Q: The target is the glycoside hydrolase family 97 C-terminal domain-containing protein from Bacteroides thetaiotaomicron.

Target sequence: MQTLFWYDKPSFYNNEPEITFFENLPTVFDDSTVLLGEPGKQVFMARRKKDDWFVGGITNNNGSNEIITLNFLEPDKTYLAIVYTDDENERTSTHVKCSSFLTDSSQQMKFKLKPSGGVAIHFVPVMRGERIKYKKYKGQWL

Starting minibinder: GEDEQEAVDNFLDDNLEAARKGARSARAELEGLTPGGVEKLLRAVDRREAREPSPAVARLRAILEELRRQ

Structure prediction before any mutation:
């Protein structure tokens, strides 16, 4: 998870869920902003390519609980948030869980970051009618 | 599954609320559904109508039946 924020790609990619995030990650972005950052503790950054947003977040060796505001998203649009988090219960070698939720710019997303852990999120605008396919984010800790 | 059912129910609730408020865009979103999406939503409408009949539910059903015939 830590490599998602740095754009470093490990030399050993497996059939892990986070590979999809990296495959969709552009090398050049149209916009960039810091969402949250306390020196020595954590940082979250959001970057845009066309209509998509990519968020990466990392924490220090103590871990932390973080809440990010999604006000960087375009108002009045619904997005699918494809979220990659650390989860000891996943059977993959990296222990990364992938989950998806409908969200929008008015919401806050909550993350429990493990020591030296991180999160990656790909926000994709949802097409007309496709909202029926996905459940909403309900404010749960991820 | 349970996530799919929750997604359909969320979609139904949003469209019923829009209909109650008289939003003109509700039909446009319904027109974006696939035939399978129309069928899934009609089943959710059946369940809702059995519990809580209302003019909004009846109107939504009429639109969905029209779309199914296309």
């Amino acid at each position: 998870m830590q490599t998602l924020f740095w754009y470093d790609k490990p030399s050993f990619y497996n059939n892990e869920p986070e590979i999809t995030f990296f495959e969709n990650l552009p090398t050049v972005f149209d916009d960039s902003t810091v969402l949250l950052g306390e020196p020595g503790k954590q940082v979250f950054m959001a970057r845009r390519k066309k209509d998509d947003w990519f968020v990466g977040g990392i924490t220090n060796n103590n871990g932390s609980n973080e809440i990010i505001t999604l006000n960087f998203l375009e108002p009045d649009k619904t997005y699918l948030a494809i979220v990659y988090t650390d989860d000891e219960n996943e059977r993959t070698s990296t222990h990364v869980k992938c989950s998806s939720f409908l969200t929008d710019s008015s919401q806050q997303m909550k993350f429990k970051l493990k020591p030296s852990g991180g999160v990656a999120i790909h926000f994709v605008p949802v097409m007309r009618g496709e909202r029926i396919k996905y459940k909403k984010y309900k404010g749960q800790w991820l | 599954g349970e996530d799919e059912q929750e997604a359909v129910d969320n979609f139904l609730d949003d469209n019923l609320e829009a209909a109650r408020k008289g939003a003109r865009s509700a039909r446009a979103e319904l027109e974006g559904l696939t035939p399978g999406g129309v069928e899934k939503l009609l089943r959710a409408v059946d369940r809702r109508e059995a519990r809580e009949p209302s003019p909004a539910v009846a109107r939504l059903r009429a639109i969905l039946e029209e779309l199914r015939r296309q």

A: Every structure and binding outcome here is a computer prediction, not a measurement.

Q: The binder's Asp14, in helix 1, forms salt bridges with the target's Arg131 and Lys136. Tell me what Asp14→Arg does to predicted affinity.

A: Lowers it sharply, and the model cannot place the mutant reliably. A positive side chain now faces positive partners, so attraction probably turns into repulsion.

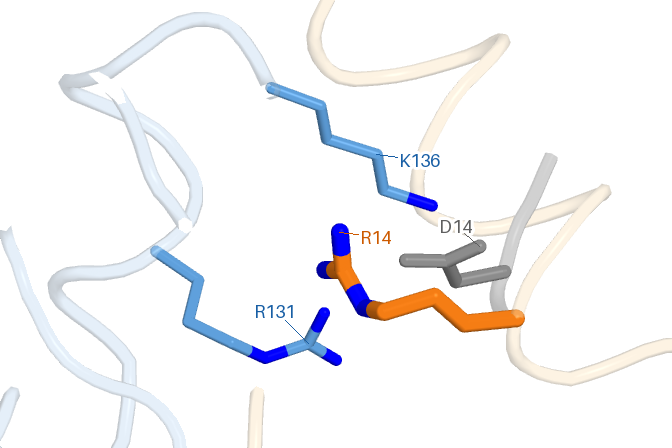
Asp14→Arg overlaid on the incumbent's pose near target Arg131 and Lys136, with the old side chain gray, the new one orange and target residues blue. In every panel, a dashed line is a polar contact in that particular model; some don't hold up in repeat predictions, and the text doesn't count them.

Q: Besides Asp14, helix 1 carries Glu6, which rests on target Lys135 and pairs with Lys138, and Asn10, which lies against Lys136 and hydrogen-bonds to its backbone. Is complex formation favored or disfavored by Glu6→Gly + Asn10→Lys + Asp14→Glu?

A: Strongly disfavored in the prediction, with no dependable binding mode. Glycine removes an acid and may loosen the helix, while lysine adds positive charge beside the target's lysines. Their effects cannot be separated from that of lengthening residue 14.

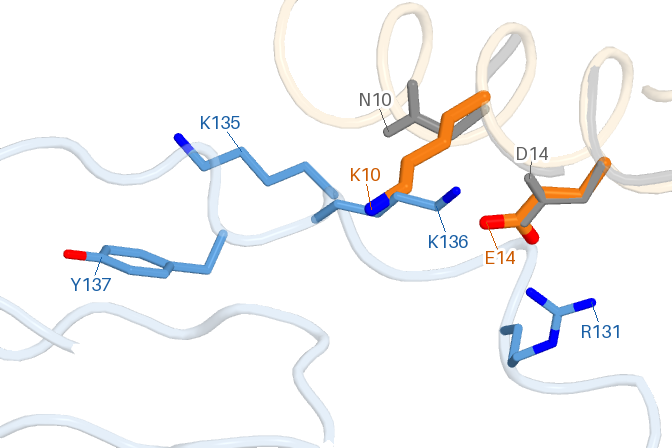
Asn10→Lys and Asp14→Glu overlaid on the incumbent's pose, with target Arg131, Lys135, Lys136 and Tyr137.

Q: In helix 2, Glu29 leans on target Arg128 and forms a salt bridge with Arg131. What's the binding verdict on Glu29→Phe?

A: Unfavorable: much weaker predicted binding, and an uncertain placement. Phenylalanine cannot form the salt bridge, which this version of the binder may depend on.

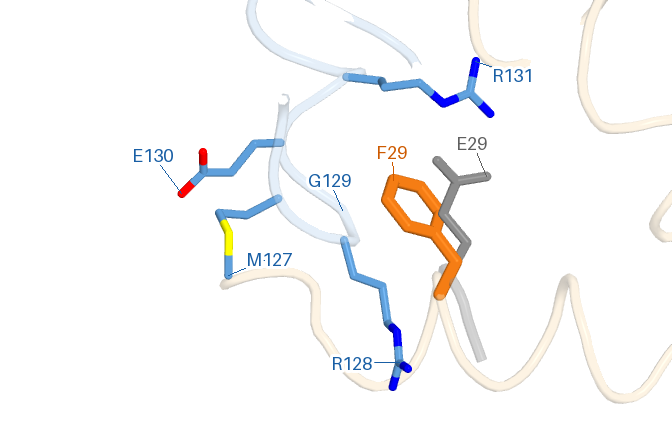
Glu29→Phe overlaid on the incumbent's pose, beside target residues Met127 through Arg131.

Q: Its neighbor Ala28 only grazes target Arg128. Does Ala28→Ser leave affinity intact?

A: Yes, predicted affinity is about the same. Residue 28 gains a backbone hydrogen bond with Arg128, apparently worth little overall. The starting design remains the incumbent.

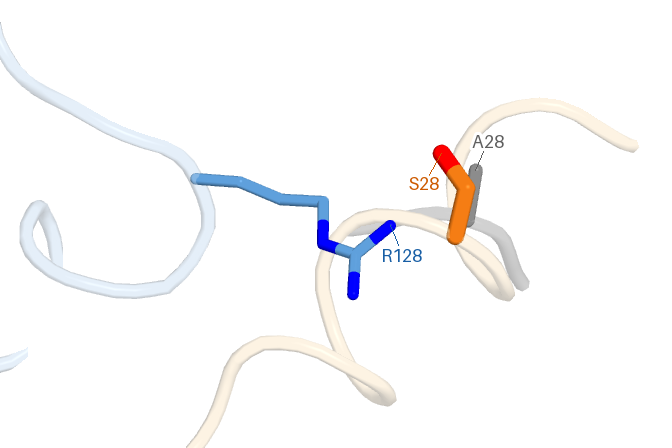
Ala28→Ser beside target Arg128.

Q: Val8 sits against target Ile132, while Glu6 and Asn10 engage the stretch from Lys135 to Lys138. Tell me what Glu6→Arg + Val8→Ile + Asn10→Phe does to affinity.

A: Lowers it greatly in the model, leaving no trustworthy pose. Charge reversal beside Lys138 and loss of the hydrogen-bonding amide at 10 are both plausible causes. The mild change at 8 cannot be judged separately.

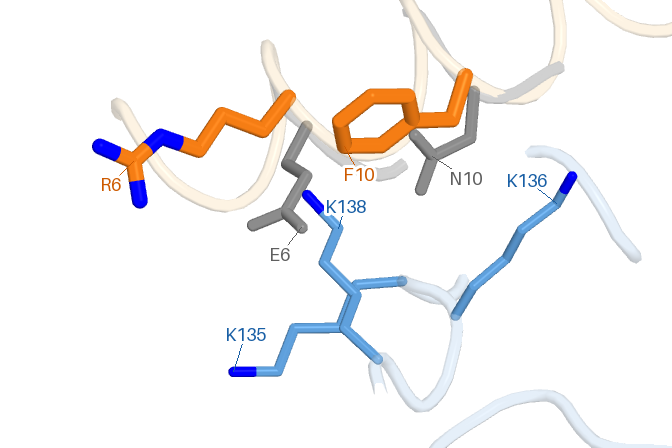
Asn10→Phe and Glu6→Arg overlaid on the incumbent's pose, with target Lys135, Lys136 and Lys138.

Q: Ala23 in helix 2 has no stable target contact, Glu29 meets Arg128 and Arg131, and Gly37 in helix 3 just brushes Ile132. Is complex formation favored or disfavored by Ala23→Glu + Glu29→Phe + Gly37→Asp?

A: Neither; predicted formation is essentially unaffected, so the incumbent stays. Glu23 makes no lasting contact, and Phe29 only skims the arginines. Asp37 settles against Ile132 as the binder's Leu33 loses that contact, and Ala28 gains a backbone hydrogen bond with Arg128.

Since Glu29→Phe is costly alone, its companions seem to compensate, perhaps through the new contacts or by restoring negative charge near a positive surface.

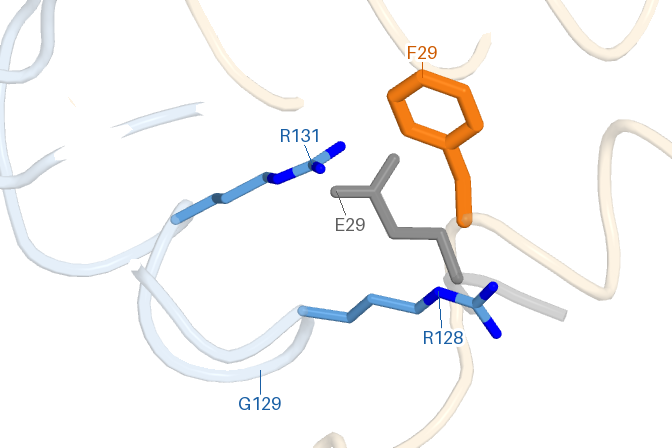
Glu29→Phe with target Arg128, Gly129 and Arg131.

Q: Asn10 hydrogen-bonds to the backbone of target Lys136. What's the verdict on Asn10→Phe alone?

A: Unfavorable: far weaker computed binding, with no settled pose. The ring is bulky and offers no equivalent hydrogen bond, suggesting that this spot needs a compact polar group.

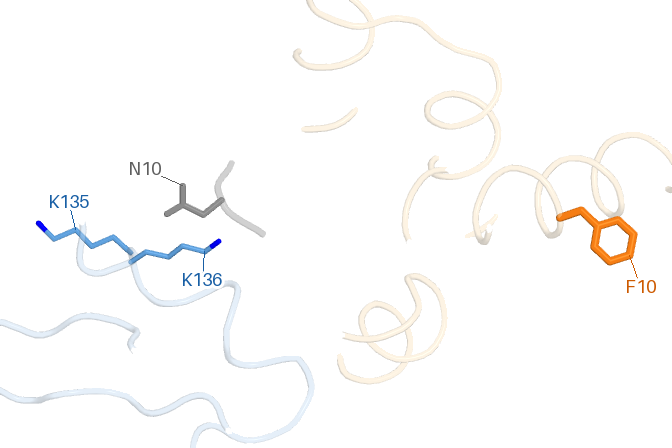
Asn10→Phe overlaid on the incumbent's pose, with target Lys135 and Lys136.

Q: Phe11 lies against target Arg131 and Ile132, Glu6 meets Lys135 and Lys138, and Ala28 grazes Arg128. Does Glu6→Met + Phe11→Met + Ala28→Gly leave affinity intact?

A: No, predicted affinity drops steeply, and the placement becomes unreliable. The mutant gives up an acid, swaps a broad ring for a flexible chain and puts glycine in a helix. Any of these could be responsible.

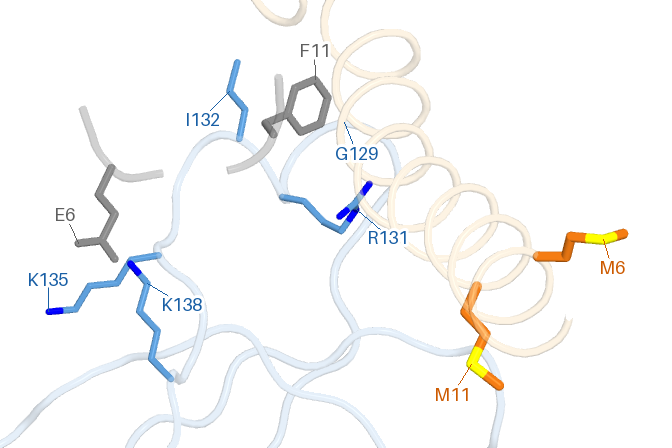
Phe11→Met and Glu6→Met overlaid on the incumbent's pose, with target Gly129, Arg131, Ile132, Lys135 and Lys138.

Q: Return to Asp14, partner of target Arg131 and Lys136. Tell me what Asp14→Ser does to affinity.

A: Lowers it greatly in the prediction, with no credible pose. Serine is neutral, so repulsion cannot be the whole story at this position. The aspartate's negative charge itself appears to matter.

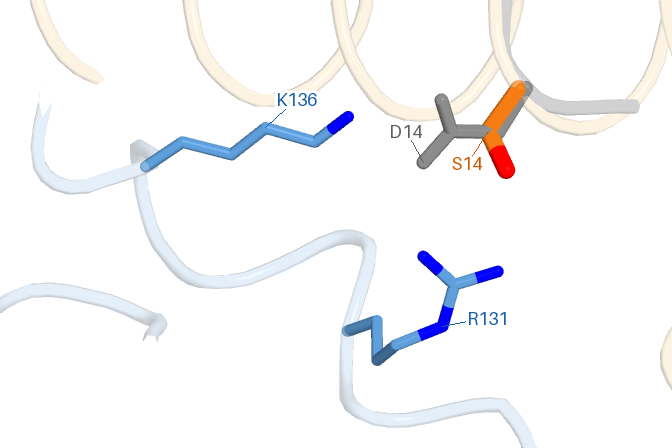
Asp14→Ser overlaid on the incumbent's pose, with target Arg131 and Lys136.

Q: Val8 makes a nonpolar contact with target Ile132. Is complex formation favored or disfavored by Val8→Asn?

A: Heavily disfavored, the model predicts, and it cannot dock the mutant with confidence. A polar amide probably suits these greasy surroundings poorly, and it may also disturb the binder's own packing.

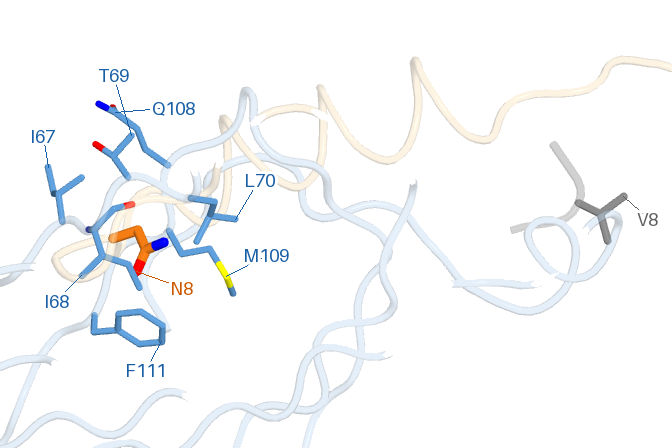
Val8→Asn overlaid on the incumbent's pose, with target Ile67 through Leu70, Gln108, Met109 and Phe111.

Q: Gly37 makes only glancing contact with target Ile132. What's the verdict on Gly37→Tyr?

A: Unfavorable: much weaker predicted binding, without a reliable pose. Aspartate fits here in the earlier triple mutant, so there is room for a side chain, but tyrosine may be too large.

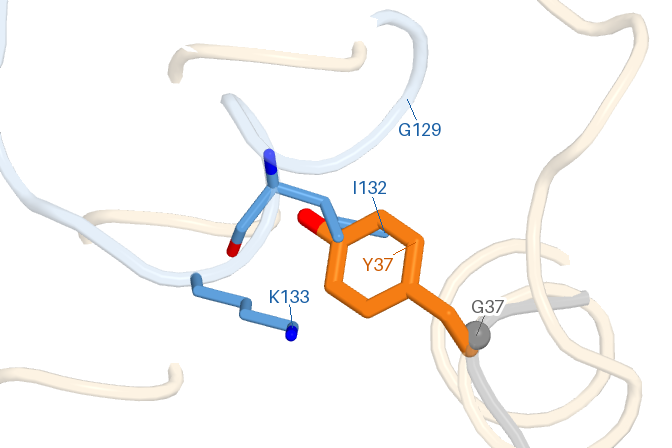
Gly37→Tyr overlaid on the incumbent's pose, with target Gly129, Ile132 and Lys133.

Q: Gly1, at the binder's N-terminus, has no consistent contact with the target. Does Gly1→Ser leave affinity intact?

A: Predicted affinity actually increases, and this mutant becomes the incumbent. Ser1 makes no steady contact either, and Glu6 loses its salt bridge with target Lys138, so the contacts do not explain the gain.

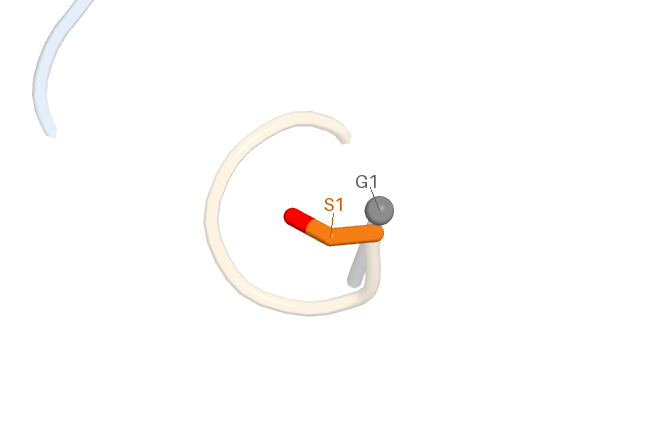
Gly1→Ser, with no target residue close enough to draw.

Q: With Ser1 in place, Glu29 pairs with target Arg131, while Gly37 and Leu41 in helix 3 lightly touch Ile132. Tell me what Glu29→Arg + Gly37→Arg + Leu41→Phe does to affinity.

A: Lowers it sharply in the model, with no well-defined complex. The added arginines face an already positive patch, and one displaces an acid. Repulsion is likely, though extra bulk near Ile132 could contribute.

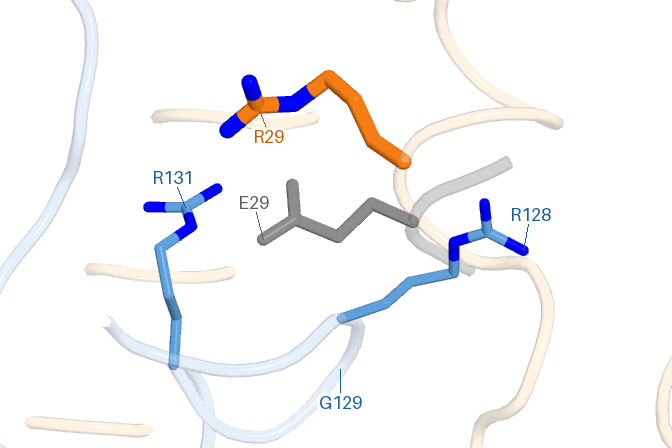
Glu29→Arg overlaid on the incumbent's pose, with target Arg128, Gly129 and Arg131.

Q: Ala7 nestles against target Lys133 and Tyr134, Val8 touches Ile132, and Asn10 bonds to the Lys136 backbone. Is complex formation favored or disfavored by Ala7→Val + Val8→Leu + Asn10→Ser?

A: Strongly disfavored in the prediction, and the binding mode is uncertain. Larger residues at 7 and 8 could push helix 1 away, and serine may be too short to reach the backbone. No single cause is isolated.

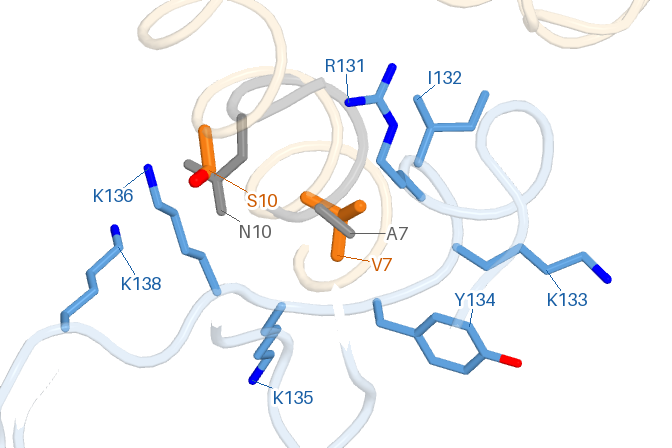
Ala7→Val and Asn10→Ser beside target residues Arg131 through Lys136 and Lys138.

Q: Gly32, in the loop after helix 2, only brushes target Arg128 and Gly129. What's the verdict on Gly32→Tyr?

A: Favorable: stronger predicted binding, so Tyr32 joins Ser1 in the incumbent. The tyrosine lies against Arg128, although Val8 loses its contact with Ile132. An aromatic ring makes a good surface for arginine's long chain and flat charged tip, which probably accounts for the gain.

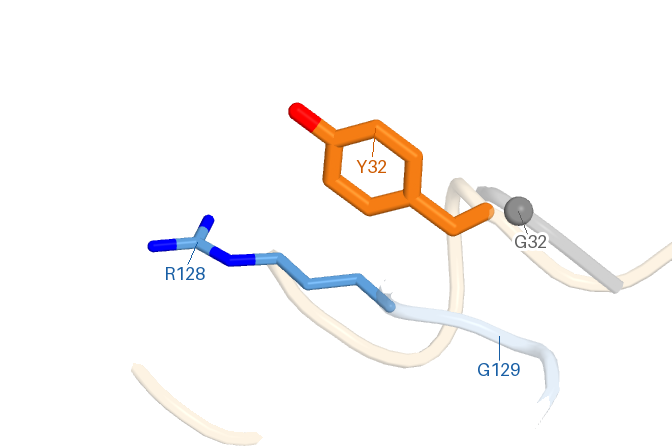
Gly32→Tyr with target Arg128 and Gly129.

Q: Asn10 still holds target Lys136, Asn15 has no regular target contact, and Gly37 skims Ile132. Does Asn10→Asp + Asn15→Ala + Gly37→Asp leave affinity intact?

A: Predicted affinity in fact rises, and all three substitutions enter the incumbent. Asp10 keeps the packing and backbone hydrogen bond at Lys136 and adds a salt bridge with Lys138. Asp37 rests on Ile132, while Ala15 has no steady contact.

Elsewhere, Glu6 regains Lys138 and Ala28 makes a backbone hydrogen bond with Arg128, while Asp14 lets go of Arg131 and Leu33 of Gly129. Added negative charge plausibly suits this basic surface, and alanine may steady helix 1, but the credit cannot be divided.

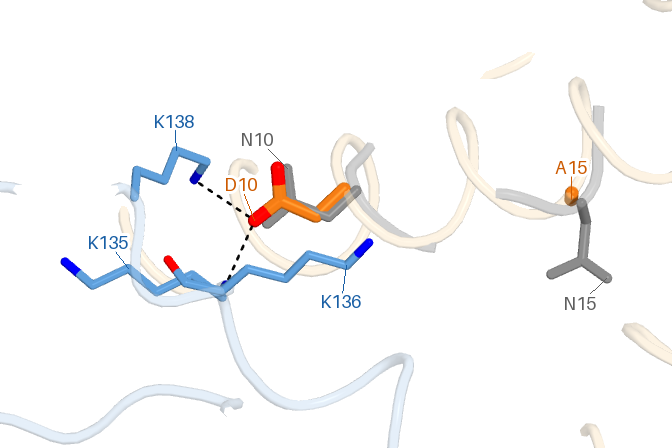
Asn10→Asp and Asn15→Ala, with target Lys135, Lys136 and Lys138.

Q: Asp10 now engages target Lys136 and Lys138. Tell me what Asp10→Ala does to affinity.

A: Lowers it greatly in the prediction, so Asp10 stays. Alanine still touches Lys136, but the hydrogen bond and salt bridge are gone. Packing alone appears insufficient, which fits the earlier result with phenylalanine.

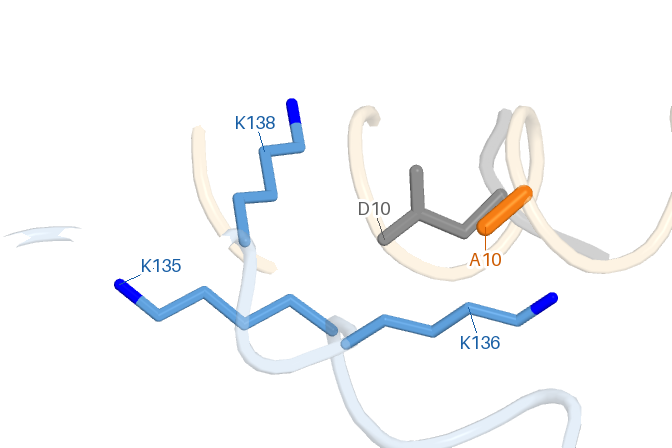
Asp10→Ala with target Lys135, Lys136 and Lys138.

Q: Which design is best overall?

A: The one carrying Gly1→Ser + Asn10→Asp + Asn15→Ala + Gly32→Tyr + Gly37→Asp. It is predicted to bind far better than the starting design, with a confidently modelled interface.

Final sequence: SEDEQEAVDDFLDDALEAARKGARSARAELEYLTPGDVEKLLRAVDRREAREPSPAVARLRAILEELRRQ

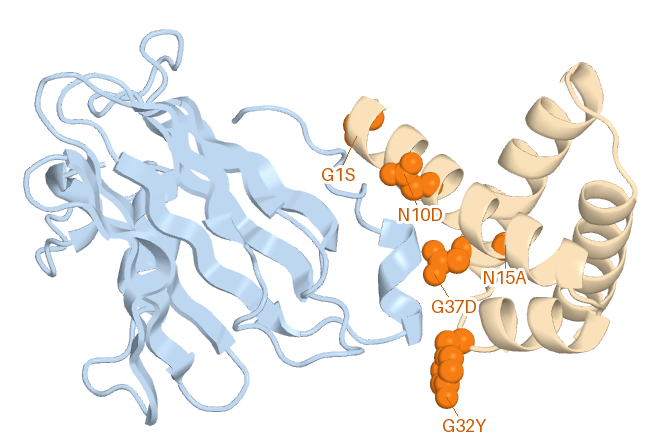
The whole final complex, with the target pale blue, the binder pale orange and side chains that differ from the start as orange spheres.

Q: What does this target want from a binder?

A: The predictions favor an acidic face against the target's basic stretch from Arg128 to Lys138, with nonpolar packing around Ile132. On the binder, Asp3 pairs with target Lys135, Glu6 and Asp10 with Lys138, Asp14 with Lys136, and Glu29 with Arg131. The clearest needs are an acid at 14 and, at 10, a compact side chain that can hydrogen-bond to the Lys136 backbone. Glu29 seems replaceable only with compensation elsewhere.

For packing, the best design uses a small Ala7 against Lys133 and Tyr134, Phe11 against Arg131 and Ile132, and Leu33 and Asp37 against Ile132, though none is shown to be essential on its own. An aromatic residue at 32 is favored beside Arg128, where the backbone of Ala28 also bonds.

The predictions argue against adding positive charge to this face, neutralizing 14, and placing a nonpolar residue at 10, a polar amide at 8 or a large ring at 37.